Scientist: What is the starting design, and how does it sit? The binder is a nanobody and the target a DUF952 domain-containing protein from Alphaproteobacteria.

Target: MRTIYKICDAAAWRDAERAAVYRGSADDARDGFIHFSTAPQLAGTLARHYAGKADLKLIAVDAAALGDRLRWEPSRGGELFPHLYGELPISAVTGVHDLATRPDGSHLVPELAP

Starting nanobody: QVQLVESGGGLVQAGGSLRLSCGASGTTSNIKRMGWYRQASGKQRELVASIYRSGNTYYADSVKGRFTISRDNAKNTVYLQMNSLKPEDTAVYYCKAISASVTTLADYWGQGTQVTVSS

A model of the two together, with the target as the first chain:
Amino acid sequence: MRTIYKICDAAAWRDAERAAVYRGSADDARDGFIHFSTAPQLAGTLARHYAGKADLKLIAVDAAALGDRLRWEPSRGGELFPHLYGELPISAVTGVHDLATRPDGSHLVPELAP
Amino acid sequence: QVQLVESGGGLVQAGGSLRLSCGASGTTSNIKRMGWYRQASGKQRELVASIYRSGNTYYADSVKGRFTISRDNAKNTVYLQMNSLKPEDTAVYYCKAISASVTTLADYWGQGTQVTVSS
């Protein structure tokens, strides 16, 4: 099973749990798909887009549950990133983690399955 | 429900320039991403450049600095400006659109336009 990860605000995640679906961030809506990361890609995503931000959730998702709407597309550096052309159903979620922050604003990433 | 029509291909000497156009018609409001692919004889089709709904762009390393993708929203048209052309850029160039709604996900392709770069 391939696990992919979404970082989102804790408040947005609470809203998604109530709605049974996560519709993506404002950045996701602007780009036209929900951005995900693999475990090795998370450090770069956090450093590039989330430095200094608190109250984040790390959402583990089973990529196989997303079907043909999940596309692996090249992005920065030519590396393939998972892009979901649609909404994320809560039923595809395999785990939810709090992302703790250090005093300098960096994040403590939990140990993740590959 | 999306039709893509490419134009602008042709024969050009190395070092020259061409501008490809791709006009989109039909149900264009659900297009999330458009791009240019190319296929040289005996090779697999490869992504050259794409433009997201946001206007953000991606380029393959082989064309960075030489090719520019852009969009004219008023005309539903995507362009590929190709400068400093090399013989290895010779290929059929295809326009692609990804369209996604709640009920559908579809890829649309143009028929392709030949670009030939002579040495």

Colleague: Structures and effects here come from comparing computed interfaces, not from measurement. Numbering is sequential along each chain. In CDR1, Arg33 forms a salt bridge with target Glu73, and Lys32 rests against target Gly32 and Tyr85. CDR2 covers target Arg30, Asp31 and Phe33, with Tyr58 and framework Leu47 on target Pro74. CDR3 lies against target Tyr85, hydrogen-bonds through its backbone to target Arg69, and pairs Asp107 with target Arg71.

Scientist: What does the nanobody's Ser54 to Tyr do?

Colleague: The mutant ranks worse. Serine hydrogen-bonds to target Asp31, and its backbone to that of target Arg30. With tyrosine the complex is uncertain; the ring may be too bulky against this helix.

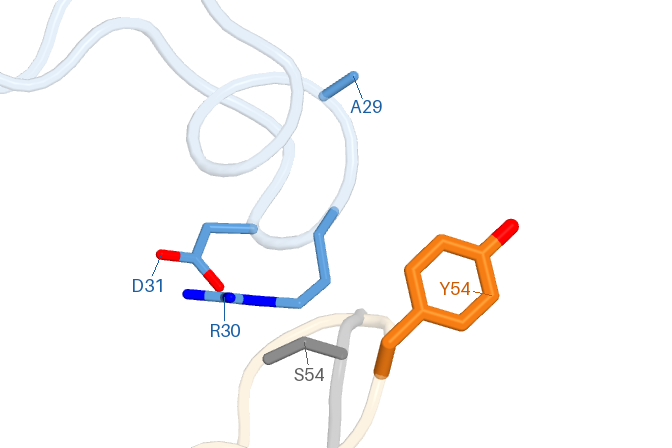
Ser54 to Tyr near target Ala29, Arg30 and Asp31, with the old side chain gray, the new orange and the target blue. Dashes in these pictures mark polar contacts in a single prediction; the text goes by what most predictions agree on, which may be fewer bonds.

Scientist: And Lys32 to Met, Tyr58 to Phe and Thr104 to His together?

Colleague: The predicted effect is strongly negative. The originals touch target Gly32 and Tyr85, Pro74 and Ser75, and Arg69, respectively. The mutant cannot be placed reliably, and no mutation can be singled out.

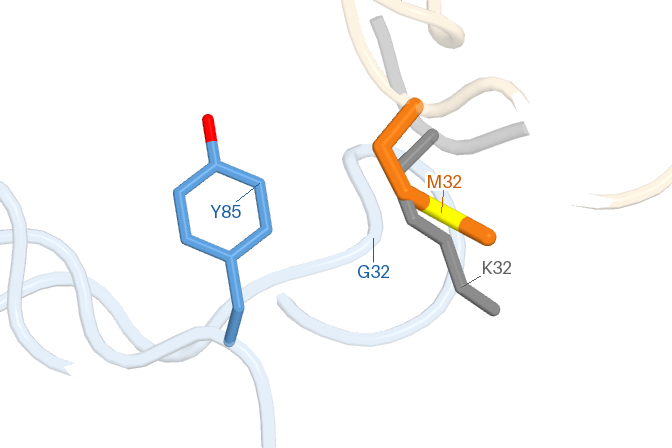
Lys32 to Met near target Gly32 and Tyr85.

Scientist: Tyr58 to Asp with Ile98 to Arg?

Colleague: That ranks worse, with no dependable arrangement. Charges replace side chains lying against target Pro74 and Tyr85, so either mutation could cost nonpolar contact.

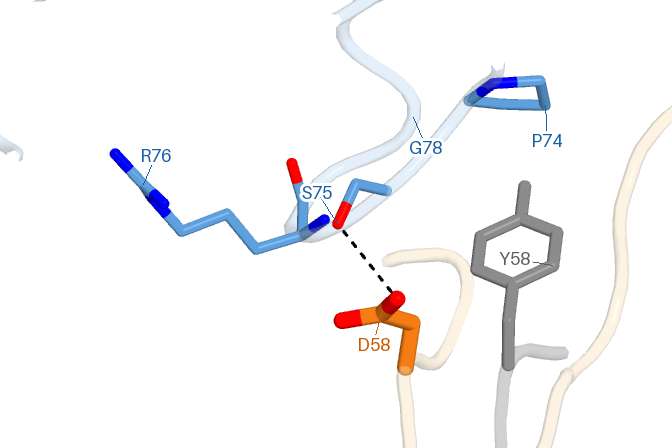
Tyr58 to Asp near target Pro74 and Ser75.

Scientist: What about Thr103 to Gln?

Colleague: The ranking is essentially unchanged. Both residues only graze target Arg69, so this side chain seems to contribute little.

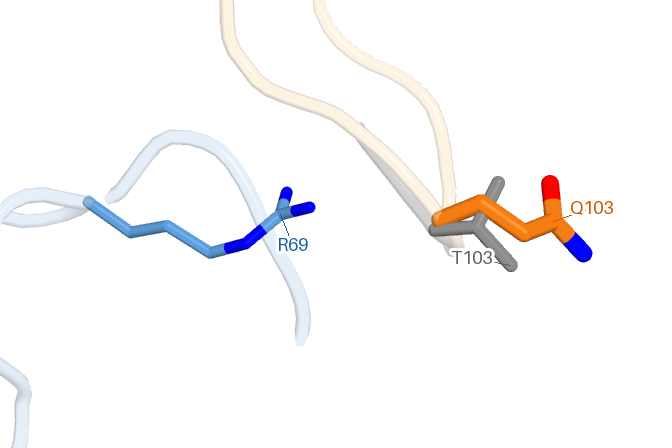
Thr103 to Gln beside target Arg69.

Scientist: Suppose we combine Arg33 to Tyr, Ser101 to Ala and Leu105 to Glu.

Colleague: It ranks far worse, and its placement is unclear. Tyrosine cannot keep the salt bridge to target Glu73, and glutamate replaces leucine's nonpolar contact with target Arg69 and Arg71. Position 101 bonds to target Arg69 through its backbone, which alanine retains, but the effects cannot be separated.

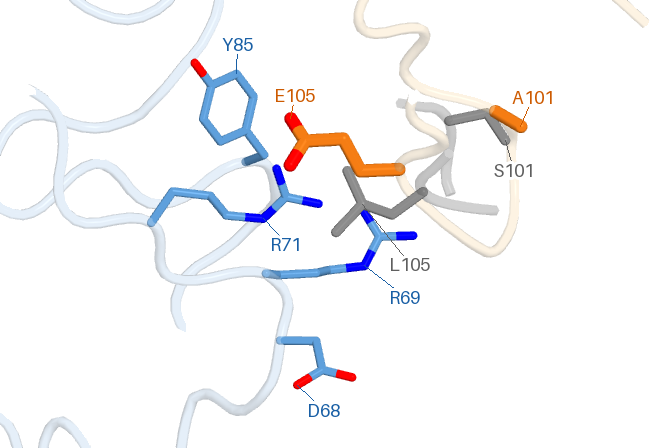
Leu105 to Glu and Ser101 to Ala, overlaid on the earlier pose, near target Asp68, Arg69, Arg71 and Tyr85.

Scientist: How does Tyr52 to Met fare?

Colleague: The predicted effect is positive, making this the incumbent, the best so far. Tyrosine contacts target Phe33; methionine keeps that and adds target Asp31. A slimmer hydrophobic chain probably fits this spot more closely.

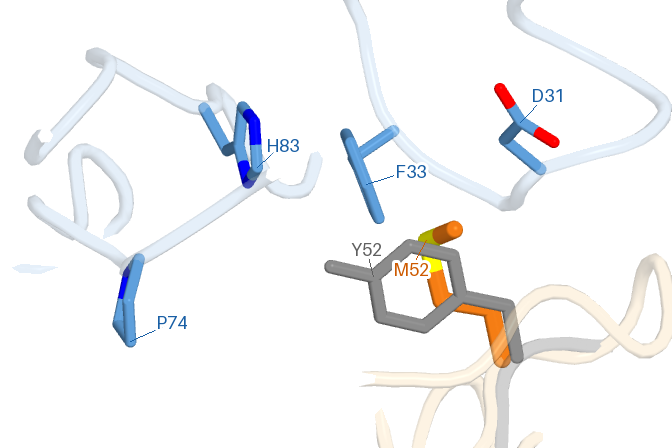
Tyr52 to Met near target Asp31 and Phe33.

Scientist: From there, Met52 to Ile, Ser101 to Thr and Val102 to Thr?

Colleague: This mutant ranks far better, and all three carry forward. Ile52 still meets target Asp31 and Phe33, both threonines keep the backbone bonds to target Arg69, and the nanobody's Arg33 gains a hydrogen bond to target His83. These branched side chains may settle the loops, but such similar contacts hardly explain so large a gain.

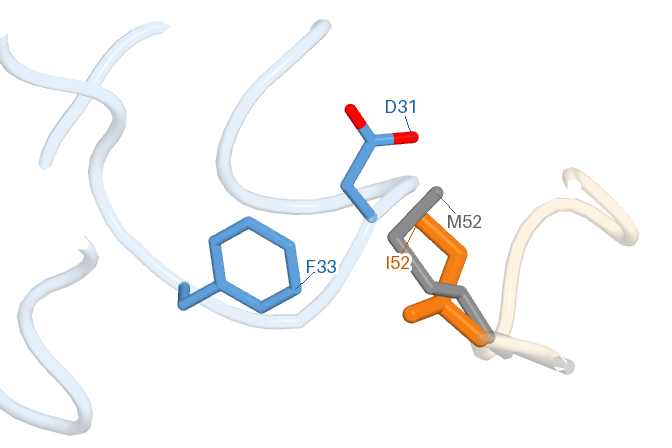
Met52 to Ile beside target Asp31 and Phe33.

Scientist: What happens with Ile98 to Pro?

Colleague: It falls far below the incumbent, without a trustworthy pose. Isoleucine leans on target Tyr85. Proline is shorter and restricts the backbone, so it could both lose that contact and distort CDR3.

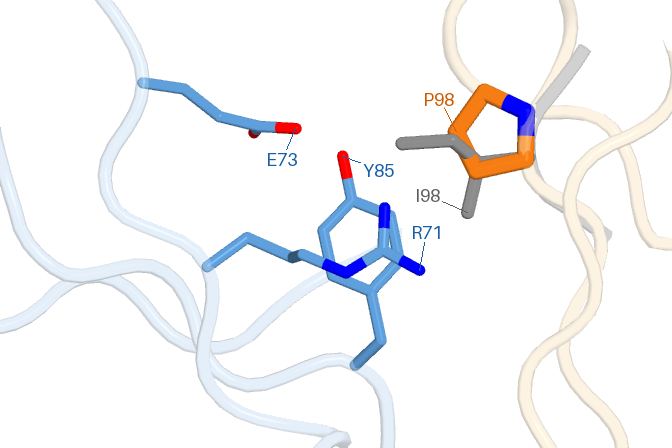
Ile98 to Pro near target Arg71, Glu73 and Tyr85.

Scientist: Arg33 to Lys with Ser54 to Ala?

Colleague: The effect is predicted to be negative. Lysine keeps the salt bridge to target Glu73 but loses arginine's hydrogen bonds to target His83 and Tyr85. Alanine still touches target Arg30 and Asp31, but has no hydroxyl to bond with the latter. Either loss could matter.

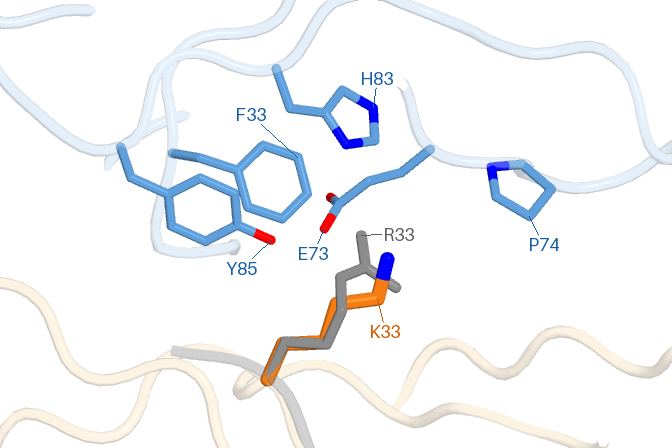
Arg33 to Lys near target Glu73, His83 and Tyr85.

Scientist: And Arg33 to Lys with Ser54 to Asp and Tyr58 to Ala?

Colleague: That ranks far worse, leaving the complex unresolved. Besides giving up arginine, it puts a negative charge beside target Asp31 and removes the ring resting on target Pro74. Any of these may contribute.

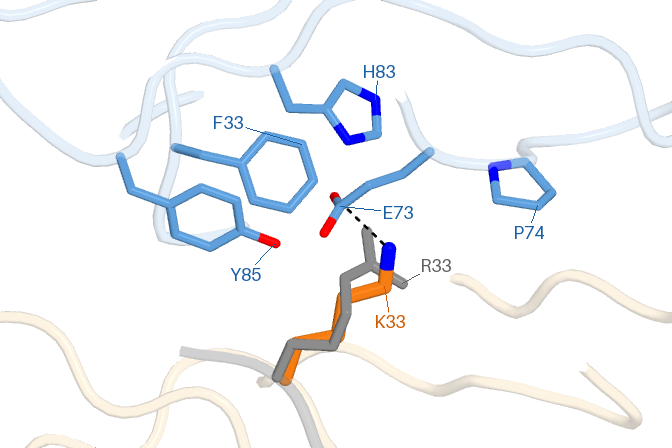
Arg33 to Lys among target Phe33, Glu73, Pro74, His83 and Tyr85.

Scientist: Arg33 to Glu on its own?

Colleague: The predicted effect is large and negative. No reliable pose emerges, but reversing the charge would turn the salt bridge with target Glu73 into repulsion. Here the loss traces to position 33 alone.

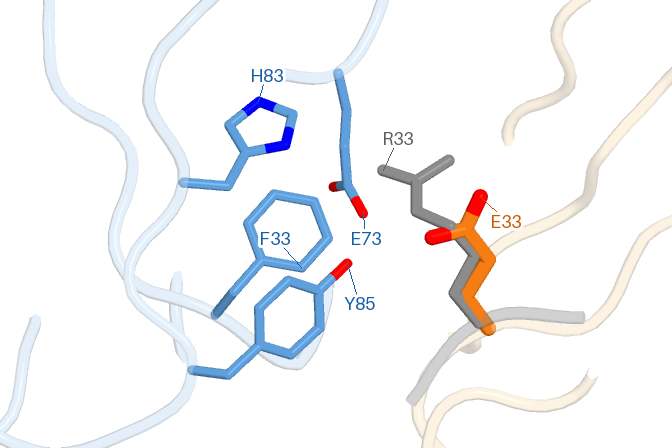
Arg33 to Glu, overlaid on the earlier pose, near target Glu73, His83 and Tyr85.

Scientist: What of Thr102 to Ile?

Colleague: It ranks about level, so threonine stays. The hydrogen bond to target Arg69 survives, as expected for one made by the nanobody's backbone.

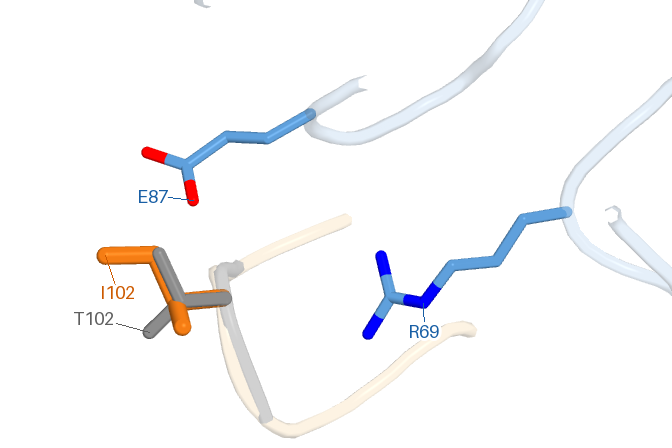
Thr102 to Ile near target Arg69 and Glu87.

Scientist: And Ala100 to Val?

Colleague: Valine ranks worse. Both residues touch target Tyr85, while the nanobody's Leu105 trades contact with target Asp68 for Tyr85. The extra bulk may nudge the loop, though the contacts don't settle why that hurts.

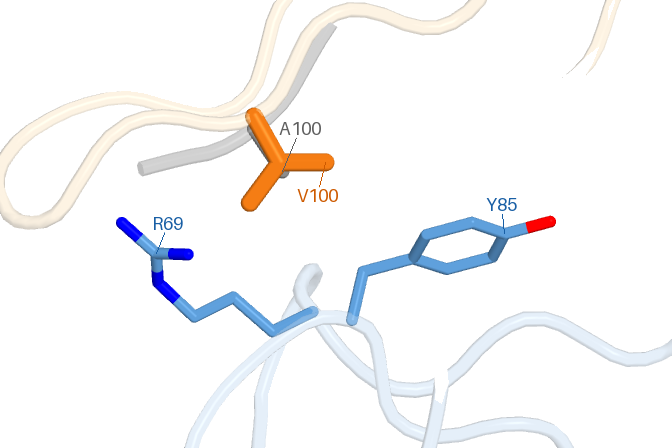
Ala100 to Val near target Arg69 and Tyr85.

Scientist: Now Arg33 to Lys, Ala100 to Ile and Leu105 to Arg?

Colleague: The mutant ranks far worse and has no convincing placement. Arg33's hydrogen bonds are at risk, isoleucine may crowd target Tyr85, and a positive charge replaces the leucine against target Asp68 and Arg69. Their shares are unknown.

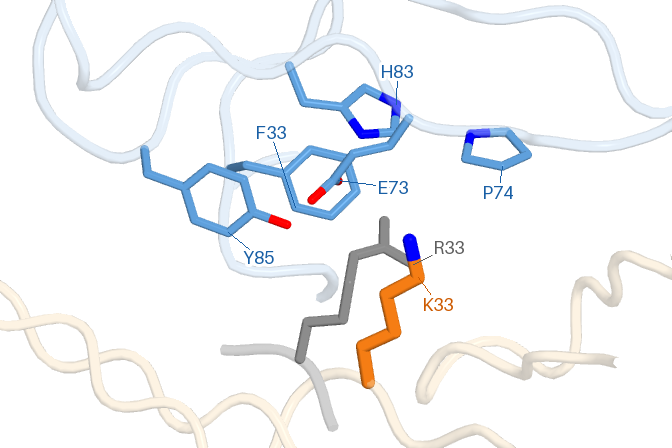
Arg33 to Lys beside target Phe33, Glu73, His83 and Tyr85.

Scientist: How about Arg53 to Ile with Leu105 to Ile?

Colleague: The predicted effect is positive, and this becomes the incumbent. Position 53 extends from target Asp31 to Arg30 and Gly32 as well; position 105 adds target Arg71 and Tyr85 to Asp68 and Arg69. In CDR3, Thr102 gains contact and a backbone bond with target Glu87, and Thr103 bonds to target Arg69 as Thr101 and Thr104 let go. Broader packing may explain the gain, though neither mutation is isolated.

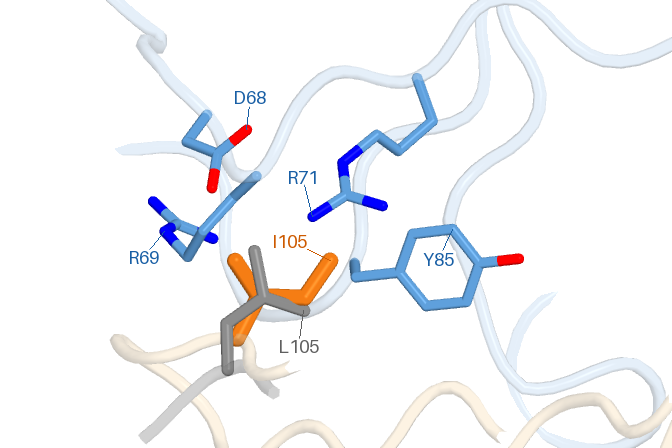
Leu105 to Ile among target Asp68, Arg69, Arg71 and Tyr85.

Scientist: On that design, Ile52 to Pro, Ile105 to Arg and Asp107 to Ser?

Colleague: It ranks far worse, with the pose in doubt. Proline could disturb CDR2 at target Asp31 and Phe33, arginine brings positive charge near target Arg69 and Arg71, and serine cannot form the salt bridge to that Arg71.

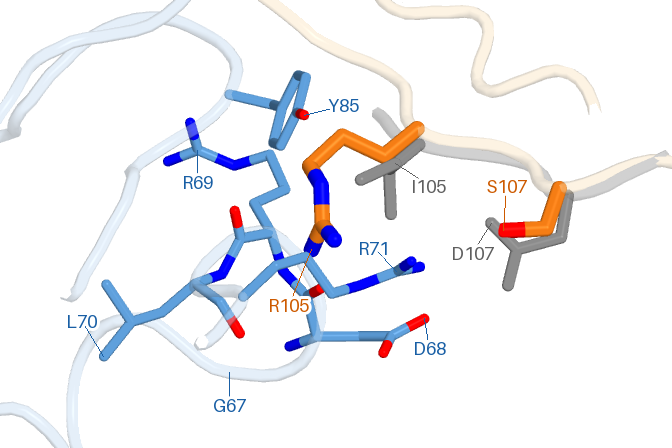
Ile105 to Arg and Asp107 to Ser, overlaid on the earlier pose, near target Asp68, Arg69, Arg71 and Tyr85.

Scientist: Thr101 to Gly with Asp107 to Gln?

Colleague: A strongly negative effect is predicted, and the arrangement is uncertain. Thr101 only brushes target Tyr85 and Gly86, but glycine could loosen the loop. Glutamine removes the charge paired with target Arg71. Either could be responsible.

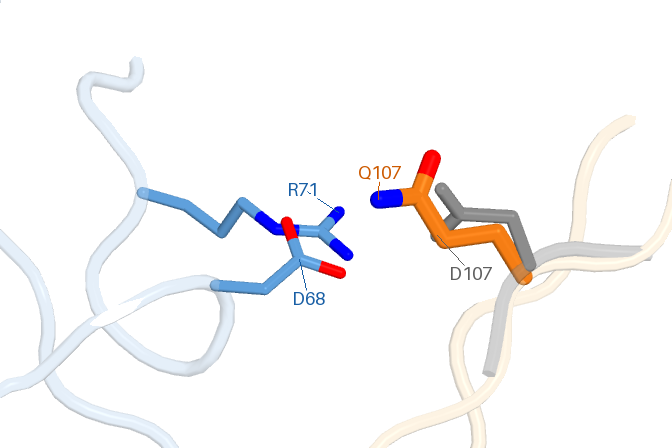
Asp107 to Gln, overlaid on the earlier pose, near target Asp68 and Arg71.

Scientist: What about Arg33 to Glu with Ser54 to Thr?

Colleague: That ranks far worse. Glu33 still hydrogen-bonds to target Tyr85 but faces the like charge of target Glu73. Thr54 keeps the hydrogen bond to target Asp31, yet loses packing there and the backbone bond to target Arg30, while Ile53 leaves target Gly32. Given the earlier charge reversal, glutamate is the likelier cause.

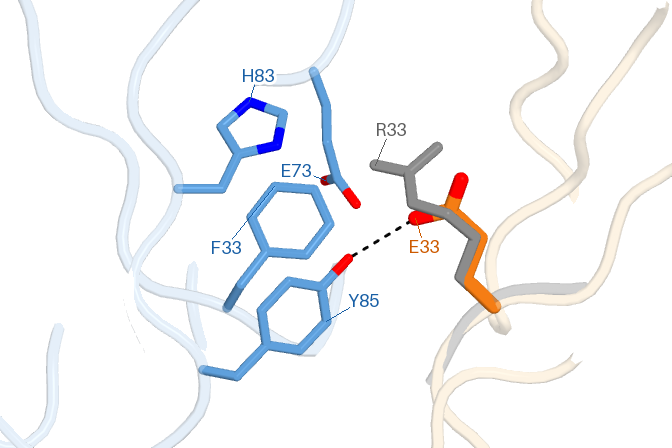
Arg33 to Glu near target Phe33, Glu73, His83 and Tyr85.

Scientist: And Ile105 to Lys?

Colleague: The predicted effect is sharply negative. Lysine touches the same target residues and adds a salt bridge to target Asp68, but sits near the positive target Arg71, and the nanobody's Thr102 loses its bond to target Arg69. The new charge pair apparently cannot offset those costs.

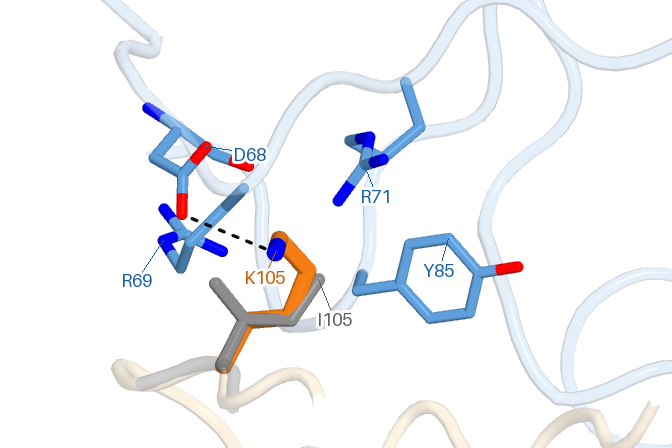
Ile105 to Lys among target Asp68, Arg69, Arg71 and Tyr85.

Scientist: Which design is best overall?

Colleague: The one carrying Tyr52 to Ile, Arg53 to Ile, Ser101 to Thr, Val102 to Thr and Leu105 to Ile. It ranks far better than the start, and its interface is confidently predicted.

Final nanobody: QVQLVESGGGLVQAGGSLRLSCGASGTTSNIKRMGWYRQASGKQRELVASIIISGNTYYADSVKGRFTISRDNAKNTVYLQMNSLKPEDTAVYYCKAISATTTTIADYWGQGTQVTVSS

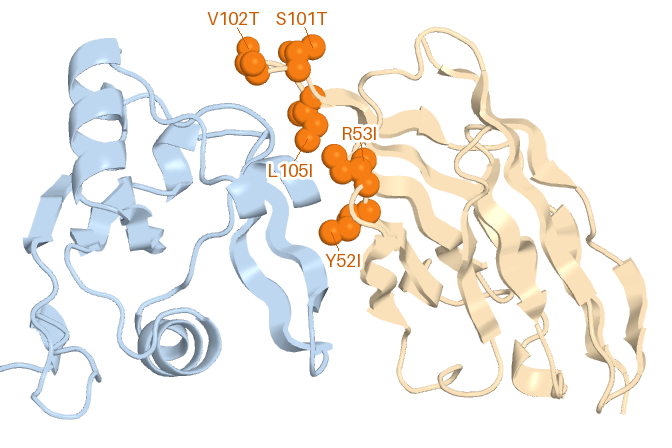
The final complex, with the target pale blue, the nanobody pale orange and side chains differing from the start as orange spheres.

Scientist: So what does this target want from a binder?

Colleague: The predictions favor arginine at nanobody position 33, pairing with target Glu73 and hydrogen-bonding to Tyr85. They favor aliphatic side chains at 52 and 53 over the target's Arg30 to Phe33, with small, hydrogen-bonding Ser54 alongside. Around target Tyr85, they favor Ile98, a compact Ala100 and nonpolar Ile105, although that last choice arrives together with Ile53. Tyr58 on target Pro74 and Asp107 at target Arg71 look worth keeping, on evidence from combined mutations only. Positions 102 and 103 bond to target Arg69 through the backbone and seem more tolerant. The predictions argue against negative charge at 33, a large ring at 54, proline at 98, extra bulk at 100, and charge at 105, even where it offers a salt bridge.